# Mutating a minibinder against a TRM10-type methyltransferase

The target was the SAM-dependent MTase TRM10-type domain-containing protein from Adineta steineri.

Target sequence: MSSVPSPDIHSDENETTVESTKQKRLPRSAKKRLRYERLREQRKLTGKKKKKRTPSNPTASIVIPSDSSEILTDQLVSVTGKTFKRAANERLAEINRDSEAPMICIDCAYNESMSSKEIASLARQIGRCYSSNRRATKPVRLILTNWSNDSLLAQECRRVNNGFDNYQIILDDKPIYETYPSERLIYLSPNGDKILTEVNEQTIHVIGGLVDESVRKNMTYQSCQDKNITCCKLPIETYMEHSVTGGTFNQILSINQVFDILVTYMTTNDWGQTLKKNIPERKGWVIKNTEDSDNKNKIETV

Starting binder sequence: SEKIIKAKEILNKIDSDLENGTFTLAKARTTIREFKELGFGEGDDEEDDSEPGKELDKLKLEIKFKLLEFLEKEAAKESQ

The two are predicted to dock like this:
């Protein structure tokens, strides 16, 4: 469990729909629904094949759920509300004023390459990045570069993200490389010629603001080459493998999934845990064996 | 107020145990229970624009995130 349940565990993003629920029943109902979803997800991953059902271990399930970091995290995540969101927004404002805080950039340079539908999707993904950052244990300075307040993207952001004008994000009409030296930049692309081995807090990680990059292969990579900026791909194949029963094998992640991976890694320092948490199994990926979860030794040698 | 005092006590205890390396999953479970018993949650989640209310909100958030950060690190250990 991370500070950001990317599949949008319901309650934090649904504040507008919960007012109709009487007597705070929504928190109880949402908590119960969340638990059932976790249990169902857990059964898919482990199934009955896991020995949780073995008669020789009835007490193991009681002990494990009580002290498991996953169970305690679920209990804590359910603690939410208006006061937590307001305080979290103020916390992001403080982070944005901290020049030592890590920075993640969404490069909004590709709007002319996207349809209006794709731009609406990008706007929603930006909102999800903000929501994730607000919930993160170690939030970052989120910056949108090549930004125009008059663009269709800006219009869609205001339309689909309630309160976007008050978001604690940094907006810059210039490219990131005009403000920061290329040595501090790493551009993330599925076509990167290097594998990202760590998320260095002094490095600015750039995500291309381009929905469905698989359709427009190499656009973000080519931009890196043109500017002599290091281009990396996430170490998905290092820690995960293709599921023989999964749906379409898809290496392309949404922008908010990439964002969530970066932020999660800054807390865990563990690629296996980070990737397992943030890449849905329906994309056809499953975790490799235990040695592959030791990201430090494996990635540092690449 | 009494909740602010309790929240500060909880936070100080977490900070001390984290600094000394003595914070455990068992302590986290107890701390989460204390946090919830103070009404820090959905039922008592009304905005209070006074300075004490704002202070309490920051303390509640800080406690939540320190616990989450600890738990995320523990999850990495459990996956080994």
């Amino acid at each position: 469990m991370s500070s950001v349940p990317s599949p949008d565990i319901h309650s934090d993003e649904n504040e507008t729909t919960v007012e109709s629920t009487k007597q705070k029943r929504l928190p109880r109902s949402a908590k119960k629904r969340l638990r059932y979803e976790r249990l169902r997800e857990q059964r898919k991953l482990t199934g009955k094949k896991k020995k949780k059902r073995t008669p020789s271990n009835p007490t193991a399930s009681i002990v494990i759920p009580s002290d498991s970091s996953e169970i305690l995290t679920d209990q804590l995540v359910s603690v939410t509300g208006k006061t937590f969101k307001r305080a979290a927004n103020e916390r992001l404002a403080e982070i944005n004023r901290d020049s030592e805080a890590p920075m993640i950039c969404i490069d909004c340079a590709y709007n002319e390459s996207m349809s209006s539908k794709e731009i609406a999707s990008l706007a929603r993904q930006i909102g999800r990045c903000y929501s994730s950052n607000r919930r993160a244990t170690k939030p970052v300075r989120l910056i949108l570069t090549n930004w125009s307040n008059d663009s269709l993207l800006a219009q869609e952001c205001r339309r689909v993200n309630n309160g976007f004008d008050n978001y604690q994000i940094i907006l810059d009409d210039k490219p990131i490389y005009e403000t920061y030296p290329s040595e501090r930049l790493i551009y993330l692309s599925p076509n990167g010629d290097k594998i990202l081995t760590e998320v260095n807090e002094q490095t600015i990680h750039v995500i291309g603001g381009l929905v469905d990059e698989s359709v427009r292969k190499n656009m973000t990579y080519q931009s890196c080459q043109d500017k002599n900026i290091t281009c990396c791909k996430l170490p998905i194949e290092t820690y995960m493998e293709h599921s023989v029963t999964g749906g379409t094998f898809n290496q392309i992640l949404s922008i908010n999934q990439v964002f969530d991976i970066l932020v999660t890694y800054m807390t865990t320092n563990d690629w296996g845990q980070t990737l397992k948490k943030n890449i849905p199994e329906r994309k056809g990926w499953v975790i490799k064996n235990t040695e592959d979860s030791d990201n430090k030794n494996k990635i540092e040698t690449v | 107020s009494e909740k602010i005092i309790k929240a500060k006590e909880i936070l100080n205890k977490i900070d001390s145990d984290l600094e000394n390396g003595t914070f455990t999953l068992a302590k986290a479970r107890t701390t989460i229970r204390e946090f919830k018993e103070l009404g820090f949650g959905e039922g008592d989640d009304e905005e209070d624009d006074s300075e004490p209310g704002k202070e309490l909100d920051k303390l509640k958030l800080e406690i939540k995130f320190k616990l989450l950060e600890f738990l995320e690190k523990e999850a990495a250990k459990e996956s080994q």

All structures and binding effects described here were computed, not measured.

## Trial 1: Lys60Asn and Phe65Thr

In the binder's third helix, Lys60Asn replaced a lysine touching target Thr83 and Phe84, and Phe65Thr removed a ring lying against target Arg91, Arg135, Ala136 and Thr137. The pair brought a large predicted loss relative to the starting design. No reliable binding arrangement emerged; threonine may have been too small to replace the ring, but neither mutation was tested alone.

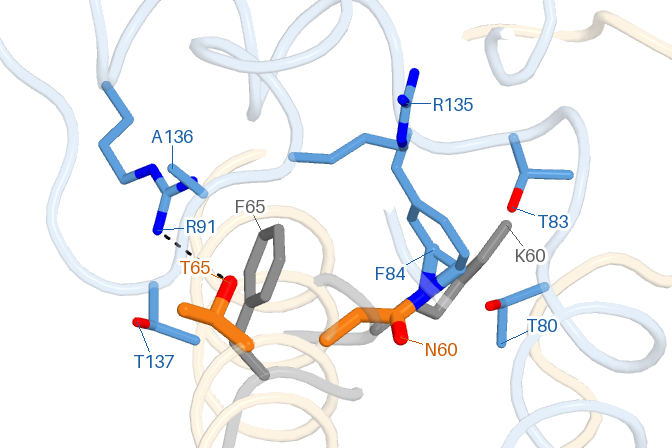
Phe65Thr and Lys60Asn near target Thr83, Phe84, Arg91 and Arg135, with old side chains gray, new ones orange and target residues blue. Each close-up shows one of several predicted models, with close polar atoms joined by dashes; the discussion ignores those that don't recur across predictions.

## Trial 2: Lys64Met and Leu71Thr

Binder Lys64 touched target Leu76 and Phe84 and hydrogen-bonded to the Val79 backbone, while binder Leu71 met target Ser69, Leu72 and Thr73. Combining Lys64Met with Leu71Thr caused a large predicted loss. The binder could not be placed with confidence, leaving the cause unresolved.

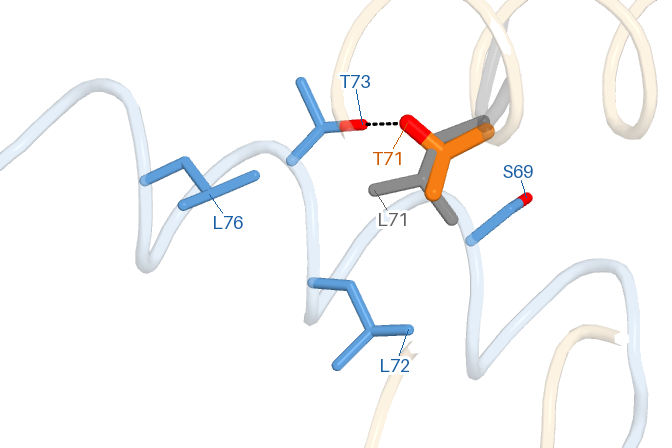
Leu71Thr beside target Ser69, Leu72, Thr73 and Leu76.

## Trial 3: Phe40Tyr and Lys64Phe

Phe40Tyr altered a loop residue that grazed target Val79, and Lys64Phe replaced the lysine beside target Leu76 and Phe84. A predicted gain made this design the incumbent. The binder shifted, with Tyr40 against target Val79 and Phe64 among target Leu76, Val77, Thr80 and Phe84. This largely nonpolar patch plausibly suited a ring better than a charge, although the trial did not separate the mutations.

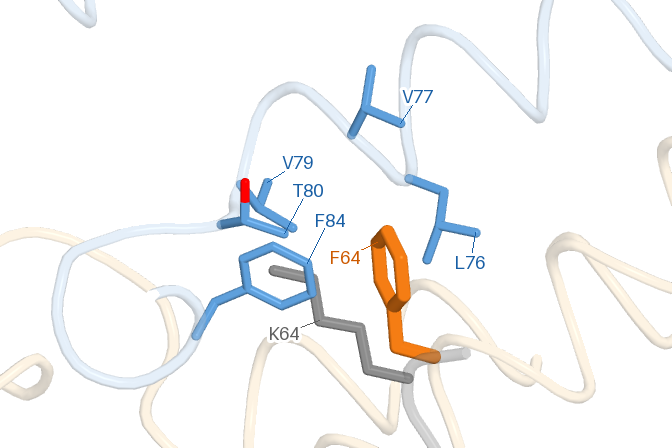
Lys64Phe among target Leu76, Val77, Val79, Thr80 and Phe84.

## Trial 4: Glu47Asp

Glu47Asp shortened a binder loop side chain that formed a salt bridge with target Arg86. The result was a predicted loss against the incumbent. The bridge survived, but binder Asp45 lost its hydrogen bonds to the target backbone at Lys82 and Thr83. Reaching the arginine with a shorter acid may have pulled the loop out of place.

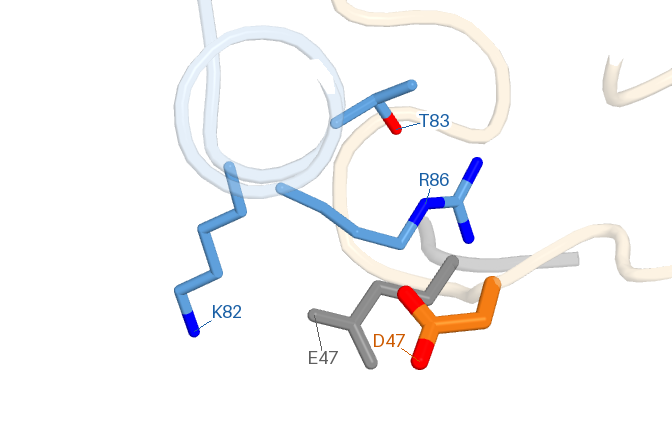
Glu47Asp near target Lys82, Thr83 and Arg86.

## Trial 5: Glu34Ser and Gly39Leu

Glu34Ser and Gly39Leu changed residues in the binder's second helix that had no persistent target contact. Together they yielded a predicted gain, and both were carried forward. Ser34 stayed off the interface, while Leu39 reached target Val79 and Phe84. The binder moved, exchanging Asp45's hydrogen bonds to the target backbone for others from Glu47. Added nonpolar contact may have helped, though neither mutation was isolated.

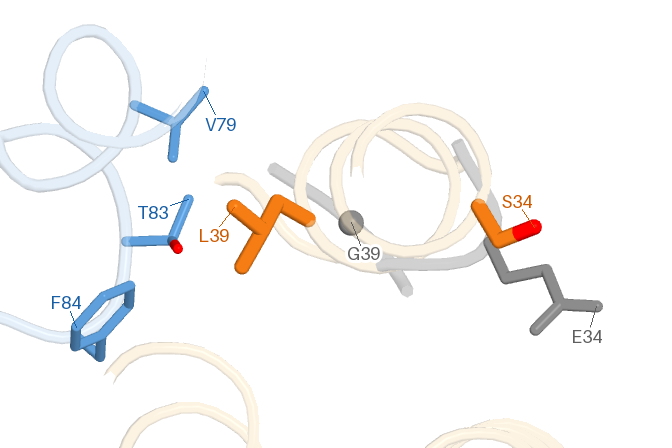
Gly39Leu and Glu34Ser with target Val79, Thr83 and Phe84.

## Trial 6: Asp49Tyr and Asp57Lys

Asp49Tyr removed an acid paired with target Arg86, and Asp57Lys reversed a charge next to target Phe84. A large predicted loss followed. The binder adopted a different orientation, with Tyr49 disengaged and Lys57 bridging to target Glu94 near the like-charged Arg97. Losing acids near target Arg86 probably disfavored the earlier arrangement.

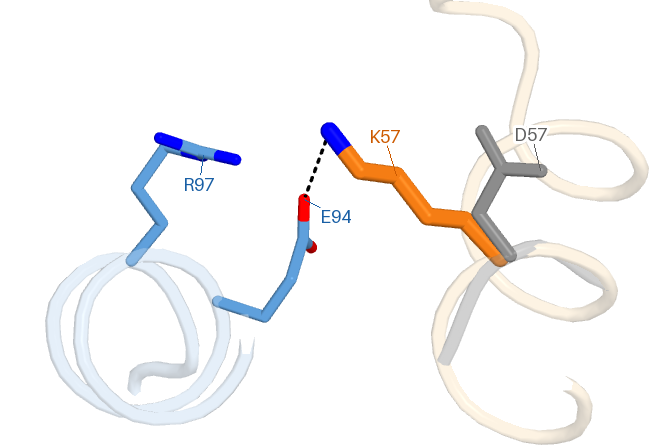
Asp57Lys near target Glu94 and Arg97, with the old binder overlaid on the new pose.

## Trial 7: Phe64Leu

Phe64Leu put a smaller, branched side chain in place of the ring contacting target Leu76, Thr80 and Phe84. This alone produced a large predicted loss. No dependable model of the complex resulted, suggesting that the ring's size and flat shape mattered beyond its hydrophobicity.

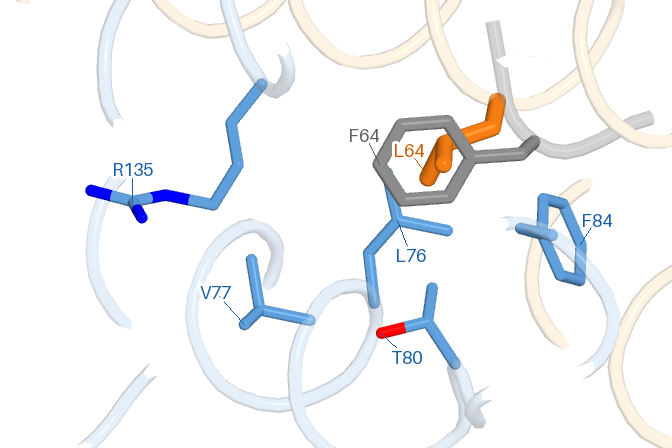
Phe64Leu with target Leu76, Val77, Thr80, Phe84 and Arg135.

## Trial 8: Arg29Gln and Lys36Ser

Arg29Gln neutralized a residue that touched target Leu72 and formed a salt bridge with Asp67; Lys36Ser trimmed one resting on target Val79. The predicted loss was large. The shifted binder still reached target Leu72 and Val79, but the bridge was gone. That missing charge pair was a likely contributor, though Ser36 could also have mattered.

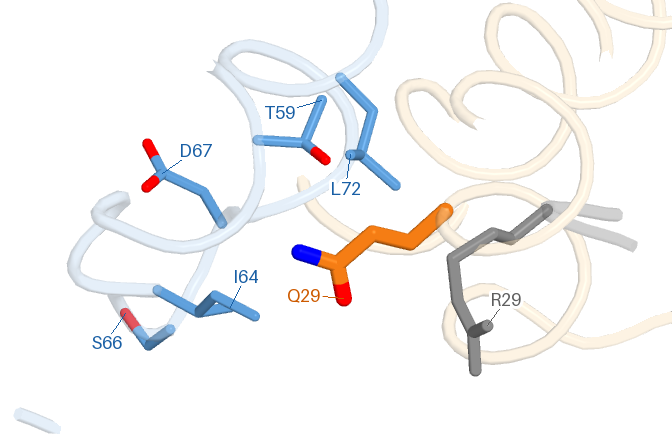
Arg29Gln near target Ser66, Asp67 and Leu72.

## Trial 9: Tyr40Phe

Tyr40Phe restored the original residue where tyrosine touched target Val79 and Lys82. Predicted binding was essentially unchanged, and the incumbent kept Tyr40. Phe40 made no lasting contact, so the tyrosine's contacts seemed dispensable, pointing to Lys64Phe as the likelier source of the predicted gain in trial 3.

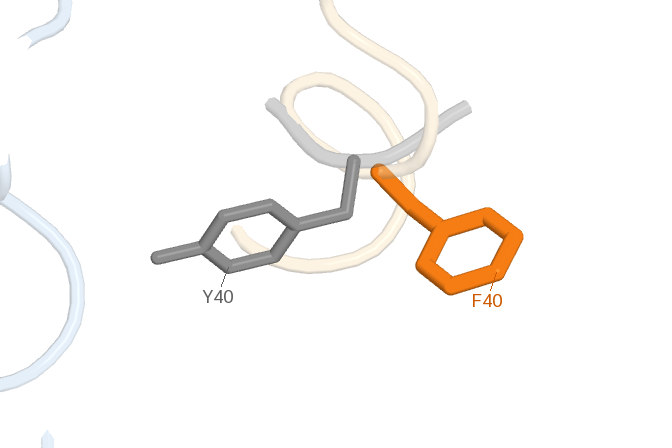
Tyr40Phe, with no target residue close enough to draw.

## Trial 10: Leu61Gln

Binder Leu61 nestled among target Phe84, Ala87, Ala88 and Arg91. Making it polar through Leu61Gln led to a large predicted loss. Gln61 held no stable contact, and binder Phe65 slipped away from target Arg135 and Ala136. An amide, which needs hydrogen-bond partners, was probably ill suited to this mostly nonpolar surface.

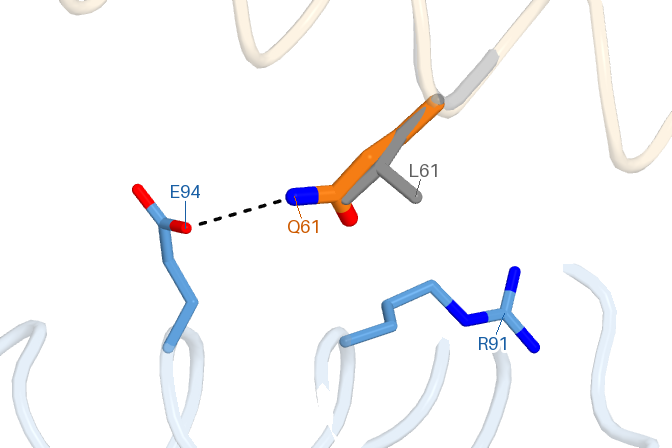
Leu61Gln with target Arg91 and Glu94.

## Trial 11: Phe64Met and Phe65Leu

Phe64Met removed the ring facing target Leu76, Thr80 and Phe84, and Phe65Leu the ring facing target Arg91, Arg135, Ala136 and Thr137. The variant suffered a large predicted loss. Of those target partners, Met64 kept Thr80 and Phe84, and Leu65 only Arg91. The replacements apparently could not span the same surface.

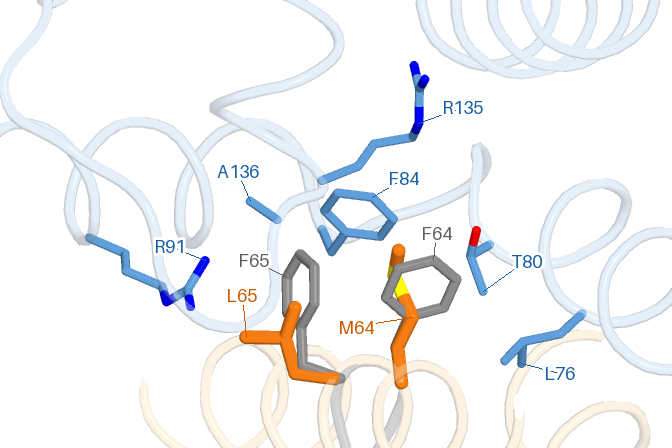
Phe64Met and Phe65Leu with target Leu76, Phe84, Arg91 and Arg135.

## Trial 12: Phe64Ile and Gln80Lys

Phe64Ile changed the ring beside target Leu76, Thr80 and Phe84, while Gln80Lys changed the binder's last residue, which had no regular target partner. They gave a large predicted loss. Binder Lys80 remained free, and Ile64 missed target Leu76, as methionine had, consistent with a need for the ring's reach.

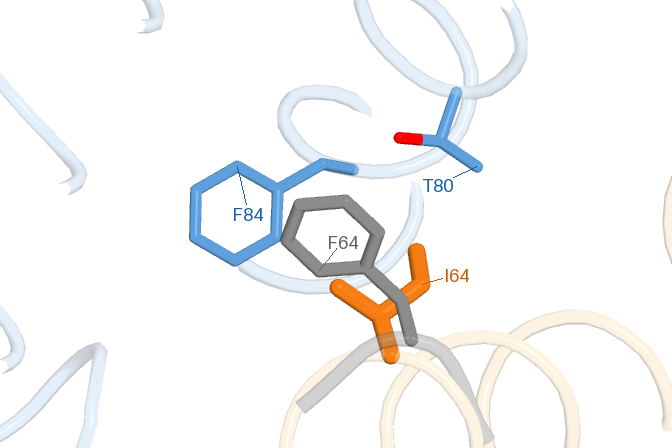
Phe64Ile beside target Thr80 and Phe84.

## Trial 13: Leu71Tyr

Leu71Tyr enlarged a binder side chain seated against target Leu72 and Thr73. Here the prediction was a large loss. The model found no convincing placement for the binder, perhaps because a bulky ring with a polar tip did not fit between the helices.

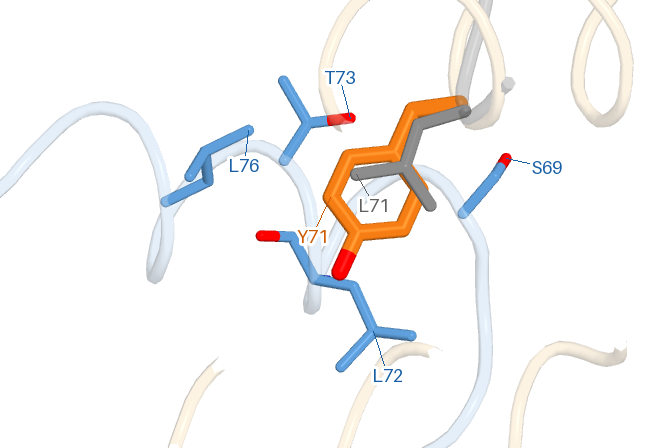
Leu71Tyr overlaid on the earlier pose, near target Ser69, Leu72, Thr73 and Leu76.

## Trial 14: Glu47Trp and Ala75Val

Glu47Trp replaced an acid that paired with target Arg86 and hydrogen-bonded to the backbone there and at Lys85. Ala75Val enlarged a residue skimming target Ser69 and Gln273. The outcome was a large predicted loss. Trp47 lay against target Lys82, Thr83 and Arg86, and Val75 met target Ser69 and Glu70, but these contacts seemingly could not offset the acid's lost interactions and the binder's displacement.

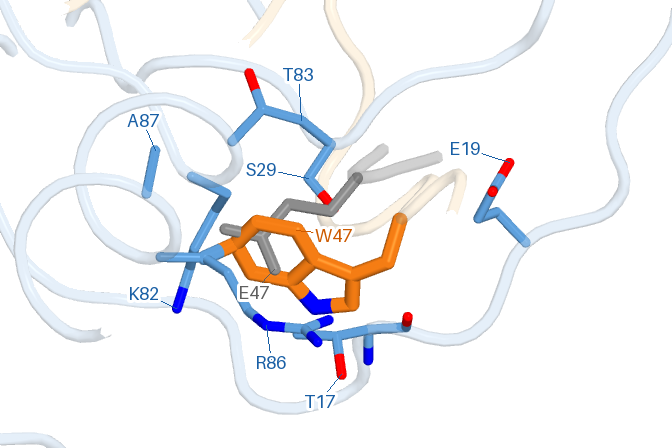
Glu47Trp near target Lys82, Thr83, Arg86 and Ala87.

## Trial 15: Asp57Gly

Asp57Gly deleted a binder side chain leaning on target Phe84. Neither a clear gain nor a clear loss was predicted, so the incumbent stood. Gly57 only brushed target Phe84 and Ala87. The aspartate appeared nonessential, suggesting that trial 6 reflected the added lysine, Asp49Tyr or both.

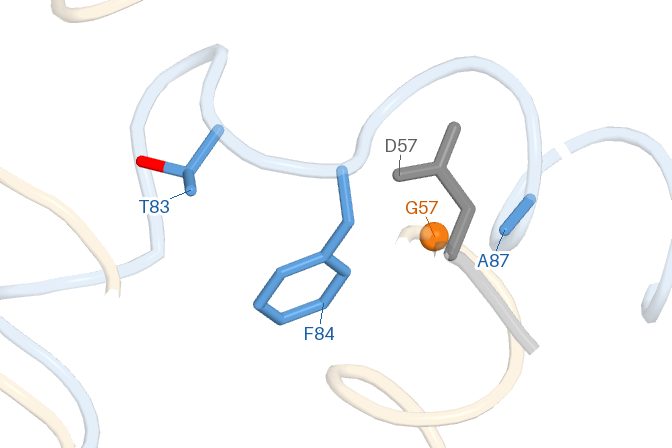
Asp57Gly with target Thr83, Phe84 and Ala87.

## Trial 16: Leu38Glu

Leu38Glu placed an acid at a position in the binder's second helix with no sustained target contact. It delivered a predicted gain and joined the incumbent. Glu38 also stayed off the interface, but binder Ile32 reached target Gln75 and binder Lys36 hydrogen-bonded to target Ser78, while binder Leu39 left target Val79 and Phe84. The effect was presumably indirect; the contacts did not establish its cause.

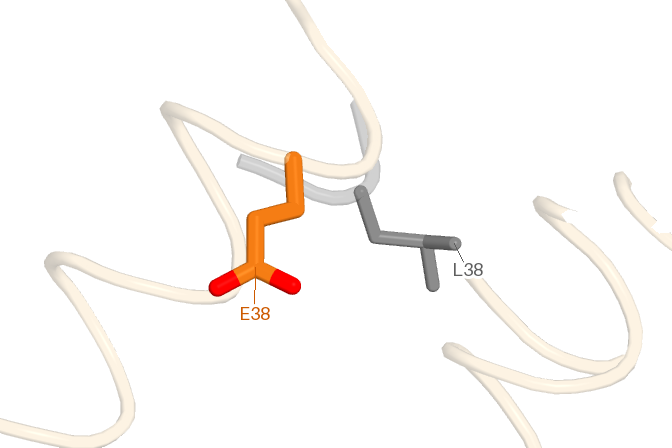
Leu38Glu, with no target residue near enough to show.

## Trial 17: Glu74Thr and Gln80Trp

Glu74Thr changed a residue in faint contact with target Ser69, and Gln80Trp changed the binder's unengaged terminus. This combination incurred a large predicted loss. Thr74 settled on target Ser69 and Trp80 on target Lys276, but binder Asp45 lost its hydrogen bonds to target Thr83. New contacts at the tip may have drawn the loop out of position.

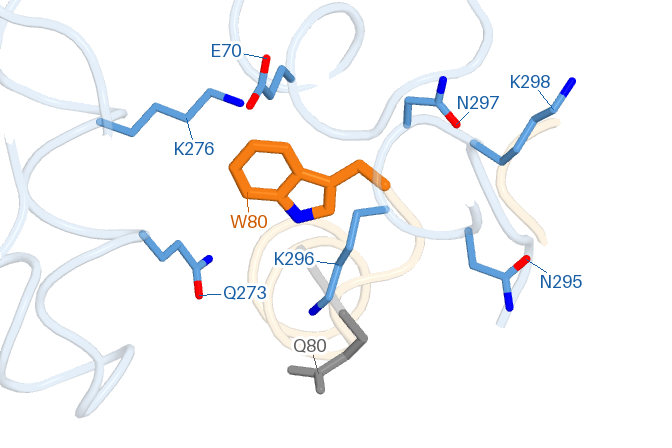
Gln80Trp near target Glu70, Gln273 and Lys276.

## The resulting design and the target's preferences

The best design came from trial 16. It carried Glu34Ser, Leu38Glu, Gly39Leu, Phe40Tyr and Lys64Phe, for a large predicted gain over the start.

Final binder sequence: SEKIIKAKEILNKIDSDLENGTFTLAKARTTIRSFKEELYGEGDDEEDDSEPGKELDKLKLEIFFKLLEFLEKEAAKESQ

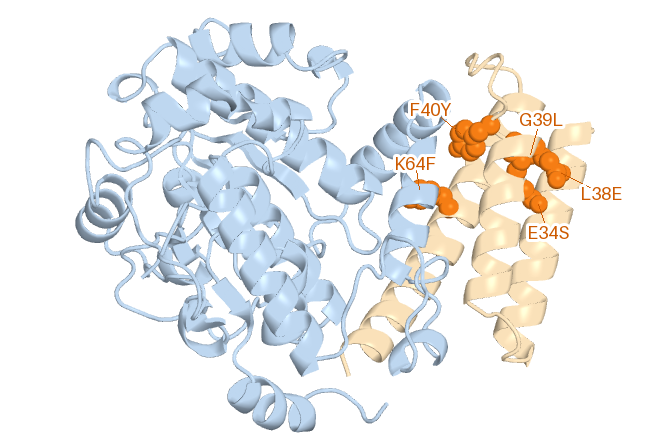
The final complex, with the target pale blue, the binder pale orange and side chains differing from the start as orange spheres.

The predictions favored a nonpolar face on the binder's third helix: leucine at 61 against target Phe84, Ala87 and Ala88, phenylalanine at 64 spanning target Leu76 and Phe84, phenylalanine at 65 against target Arg91 and Arg135 through Thr137, and leucine at 71 beside target Leu72 and Thr73. Binder Leu25, Ile32, Phe35, Leu67 and Leu68 extended the modelled interface but were never varied.

Around this core, the predictions favored complementary charges, with binder Arg29 facing target Asp67 and binder Glu47 and Asp49 facing target Arg86, although positions 29 and 49 were changed only alongside other mutations. They argued against aliphatic substitutes for Phe64, glutamine at 61, tyrosine at 71 and a shorter acid at 47, and against bulky peripheral additions that came at the expense of the loop's hydrogen bonds.